Side-chain swaps in a minibinder against a truncated hemoglobin

The target was a group 1 truncated hemoglobin from Halobacteria.

Target sequence: MASQSIFERIGGRDAVDAVVSDFYDRVLDDPVLEPYFEATDMDQLRSHQAQFISAVAGGPVDYDGDDMQTAHEGMGITEDAFANVATHLEAALRENGVPDDDVEAILTEVAAMEDDIVEA

Starting binder: MNKKQAGLQILIAKAIYILYEILNRERLREFKKETDDEEEYEEFKEEYKKRMKNAKYAMLSQIKWILSQL

Every structure and verdict here came from computational prediction, not from measurement.

Design 1. With I16N/E26R/F44Q, that is, I16->N/E26->R/F44->Q, the binder was predicted to bind far better, and this became the baseline. In its first helix, R26 replaced a like-charge approach to target D102 with a salt bridge, while N16 kept target V20 and F52 but lost F23 and Y24. In the second helix, Q44 hydrogen-bonded to the target's I6 backbone, where F44 had lacked a steady partner. The pose also shifted, and no single swap could be credited.

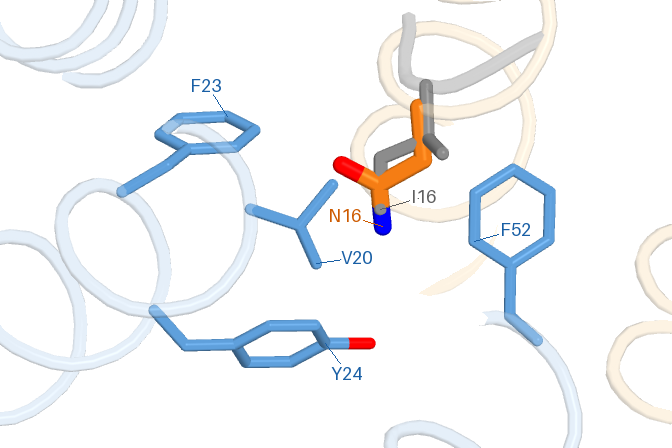
I16->N, with the old side chain gray, the new one orange, and target V20, F23, Y24 and F52 blue. Dashes in these pictures mark polar contacts in a single prediction; the discussion ignores those that don't recur across predictions.

Design 2. The first-helix swap L23->V was assessed as neutral in prediction, leaving the baseline in place. Leucine had lain against target D102 and I106, whereas the shorter valine met V16, perhaps an even trade.

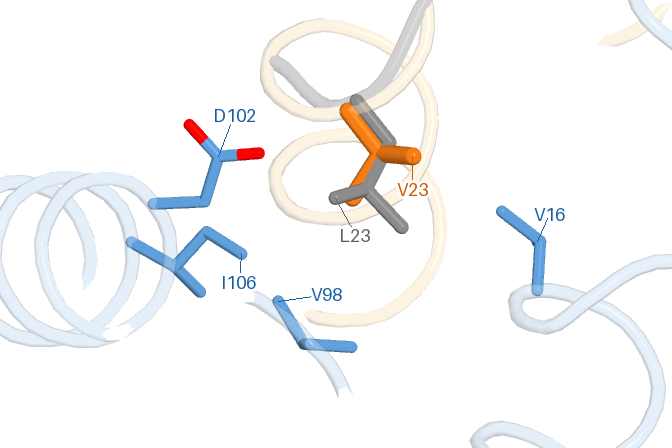
L23->V beside target V16, V98, D102 and I106.

Design 3. Carrying L28->R/M59->L/K64->V, the modelled complex appeared about as stable as the baseline, which stood. First-helix position 28 lost target F7. In the second helix, position 59 lost its faint contacts, and position 64 went from packing against target Y63 and M68 to grazing Y63. These contacts seemed dispensable, or were offset elsewhere.

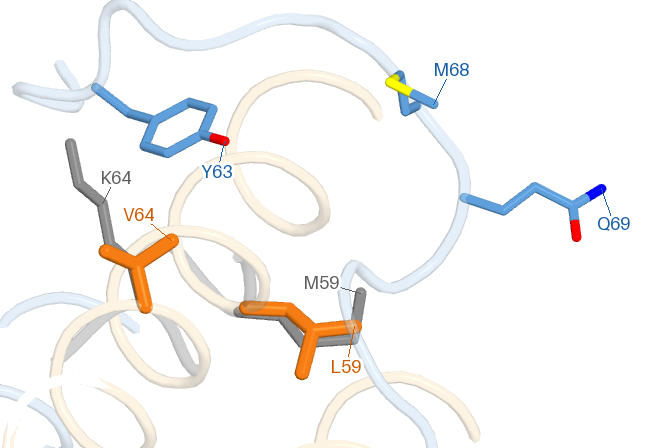
K64->V and M59->L with target Y63, M68 and Q69.

Design 4. K14->L, in the first helix, greatly impaired predicted binding and was discarded. Lysine had hydrogen-bonded to target H72 and the Q69 backbone while resting against H72 and M113. With leucine, which cannot make those bonds, the binder could not be placed reliably, suggesting that this site needed a polar tip.

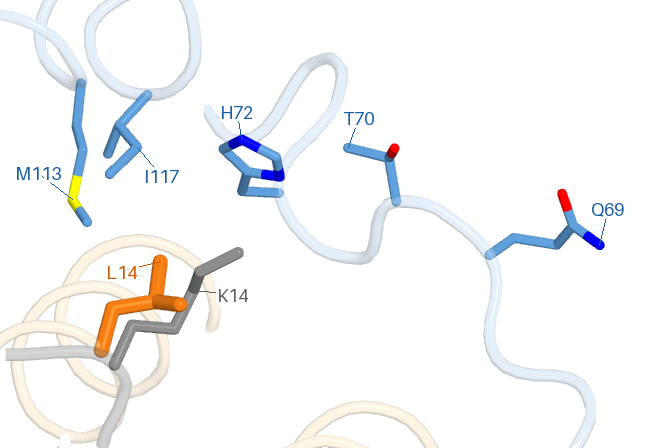
K14->L with target Q69, T70, H72, M113 and I117.

Design 5. With Y17->V/S61->T, the binder was expected to bind about equally well, and neither swap was kept. First-helix V17 packed against target F52, which tyrosine had only brushed. Second-helix T61, like serine, scarcely reached target H48, Q51 and Y63.

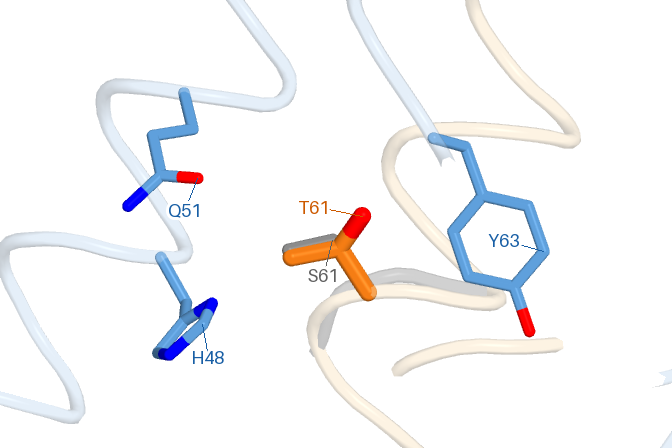
S61->T near target H48, Q51 and Y63.

Design 6. For Q5->L/L11->F/K64->F, the computed verdict was a loss, and the baseline stood. First-helix L5 gave up a hydrogen bond to the target's P35 backbone while adding contacts with F37 and D41. Binder F11 retained target F82, V85 and M113 and added I77, V110 and I117; binder F64 kept target Y63 but lost M68. Wider packing did not rescue the combination, though blame could not be assigned to one swap.

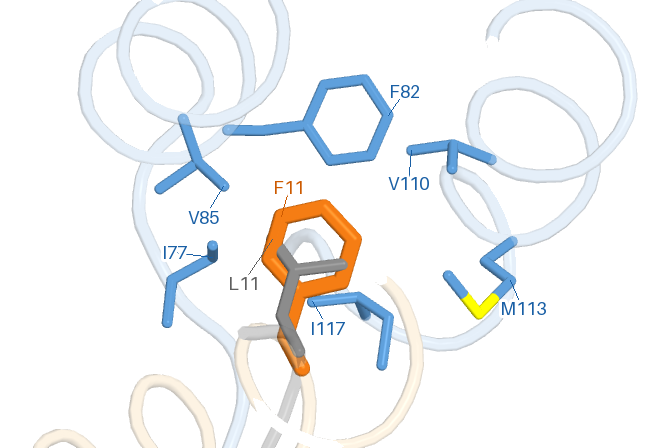
L11->F among target I77, F82, V85, V110, M113 and I117.

Design 7. Carrying K3->A, the predicted complex appeared about as stable as the baseline, which was retained. Lysine, near the start of the first helix, had leaned on target M75. Alanine hardly reached it, implying that the contact contributed little.

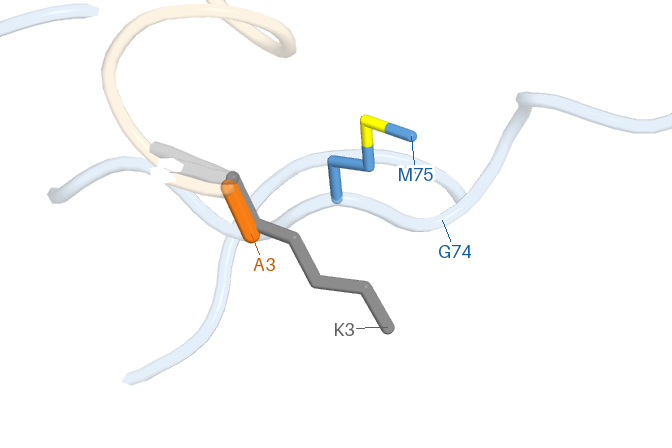
K3->A beside target G74 and M75.

Design 8. K3->R made no appreciable difference to predicted binding and was not kept. Arginine preserved both the positive charge and the packing against target M75, consistent with a tolerant position.

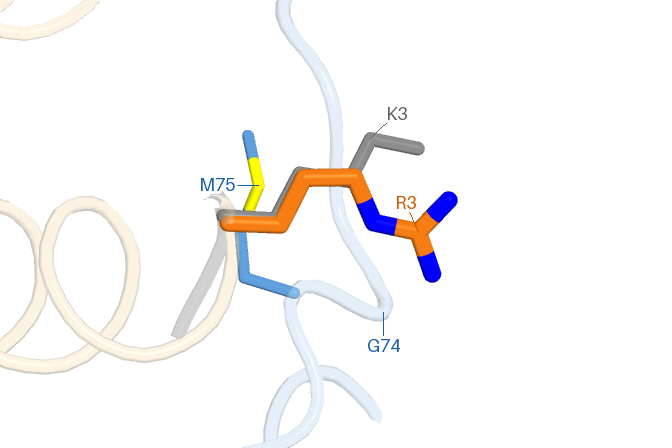
K3->R beside target G74 and M75.

Design 9. With W65->Q, late in the second helix, the binder was predicted to bind worse, so tryptophan stayed. Its ring had covered target Q44, L45 and H48. Glutamine instead hydrogen-bonded to target Q44 and H48, apparently too little compensation for losing a broad aromatic face.

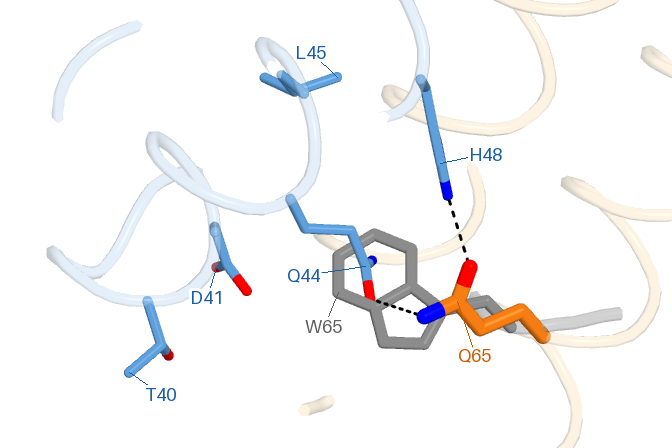
W65->Q with target T40, D41, Q44, L45 and H48.

Design 10. The second-helix pair E47->D/I63->F drew a neutral computed verdict and was set aside. Binder D47 stayed against target F7, escaped the like charge of E8 and hydrogen-bonded to S5. Binder F63 added target A71 to the existing M68 contact. These seemingly favorable changes left the lack of gain unexplained.

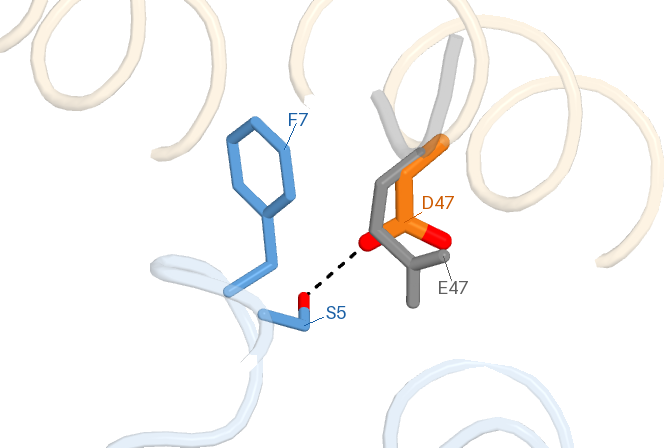
E47->D beside target S5 and F7.

Design 11. Carrying Q5->I, the modelled complex appeared less stable than the baseline, and glutamine was retained. Isoleucine still lay against target Y36 but could not bond to the P35 backbone. Leucine had forfeited the same bond in design 6, suggesting that the amide mattered, although contacts also changed elsewhere.

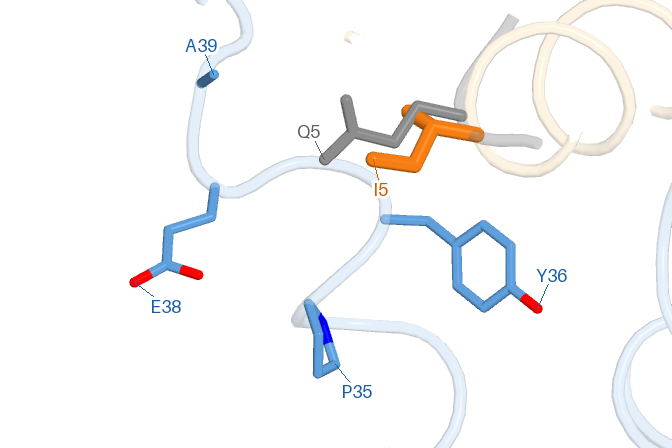
Q5->I with target P35, Y36, E38 and A39.

Design 12. N24->M/S61->N improved predicted binding and became the baseline. First-helix M24 kept the contact with target F7, offering the ring a less polar partner. Binder N61 hydrogen-bonded to the target's D62 backbone, whereas serine and threonine had made only glancing contacts. Either swap, or both, could have supplied the gain.

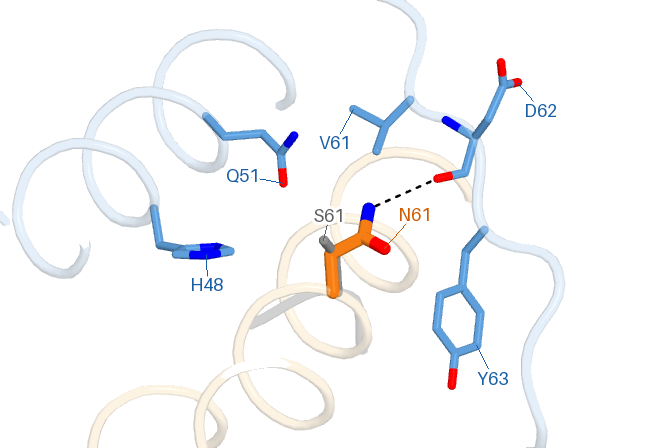
S61->N with target H48, Q51, V61, D62 and Y63.

Design 13. With K14->Q, the binder was expected to bind better, and the swap was carried forward. Glutamine reproduced lysine's hydrogen bonds to target H72 and the Q69 backbone, and its packing against H72 and M113. Taken with design 4, this suggested a need for hydrogen bonding rather than charge; a neutral amide may have cost less to bury.

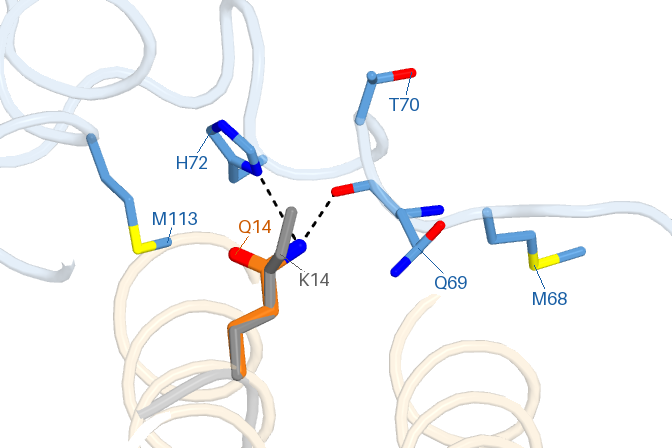
K14->Q with target M68, Q69, T70, H72 and M113.

Design 14. L11->Y/Y20->H/A58->Q was computed to be a loss and was dropped. Binder Y11 made the same expanded contacts as phenylalanine had, plus a hydrogen bond to the target's F82 backbone. First-helix H20 lost tyrosine's bond to the target's V56 backbone and gained F52, while second-helix Q58 added target A55. An aromatic ring at position 11 had again accompanied a loss, possibly through crowding, but was not tested alone.

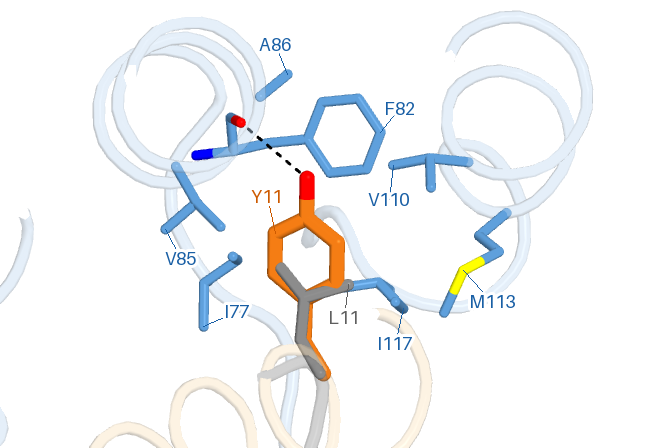
L11->Y among target I77, F82, V85, A86, V110, M113 and I117.

Design 15. Y20->L improved modelled binding and entered the baseline. Leucine still rested on target V56, but lost the bond to its backbone and the contact with V16. These local changes did not explain the gain. The smaller side chain may have let the helices settle differently, since binder L23, R27 and A55 newly met target I10, R9 and F52, respectively.

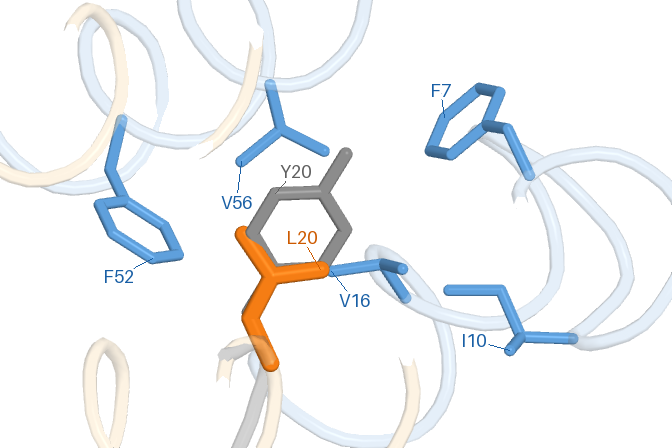
Y20->L with target F7, I10, V16, F52 and V56.

Design 16. Carrying W65->Y, the predicted complex appeared about as stable as the baseline, so tryptophan remained. Tyrosine kept the packing against target Q44 and H48 while losing L45. Set beside the glutamine result, this suggested that an aromatic face was the useful feature.

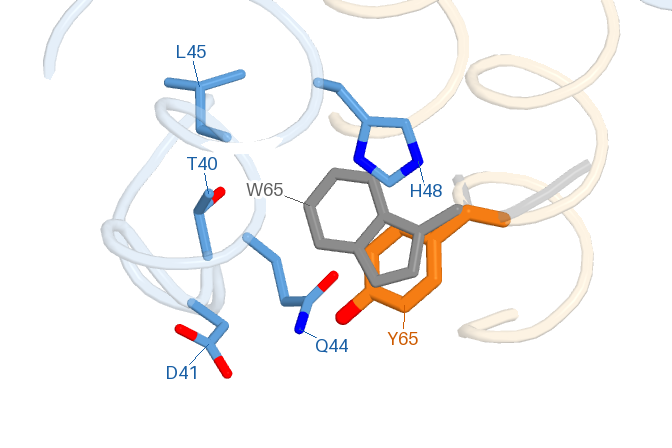
W65->Y with target T40, D41, Q44, L45 and H48.

The best overall was design 15, which combined K14->Q/I16->N/Y20->L/N24->M/E26->R/F44->Q/S61->N. Its interface was modelled with confidence, and it was predicted to bind far better than the starting binder.

Final binder: MNKKQAGLQILIAQANYILLEILMRRRLREFKKETDDEEEYEEQKEEYKKRMKNAKYAMLNQIKWILSQL

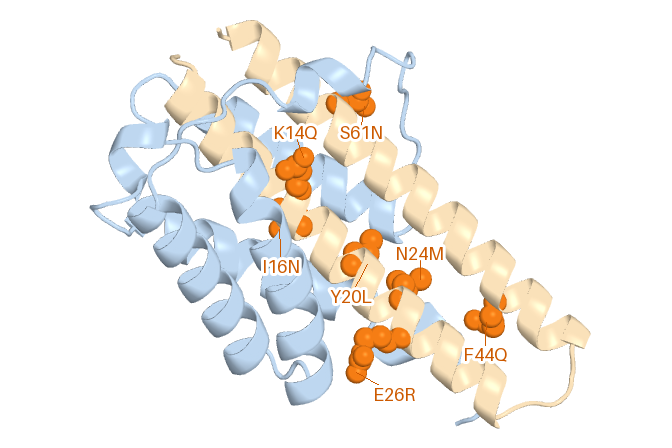
The whole final complex, with the target pale blue, the binder pale orange, and side chains that differ from the start as orange spheres.

The predictions favored a nonpolar first-helix face bordered by well-placed polar groups. Binder L8, L11, I12 and I18 covered a target surface including F23, F37, F82, V85 and M113. Single swaps supported glutamine at binder positions 5 and 14, leucine at 20 and an aromatic ring at 65, although Q14's hydrogen bonds were absent from the final model. Support for binder N16, M24, R26, Q44 and N61 came only from combinations. Among these, R26 paired with target D102, and the amides at 44 and 61 bonded to the target backbone.

The predictions disfavored aliphatic replacements at binder positions 5 and 14, glutamine at 65 and, less certainly, aromatic rings at 11. Position 3 tolerated both a short and a long side chain. Added contacts or hydrogen bonds were not, by themselves, a reliable guide to better predicted binding.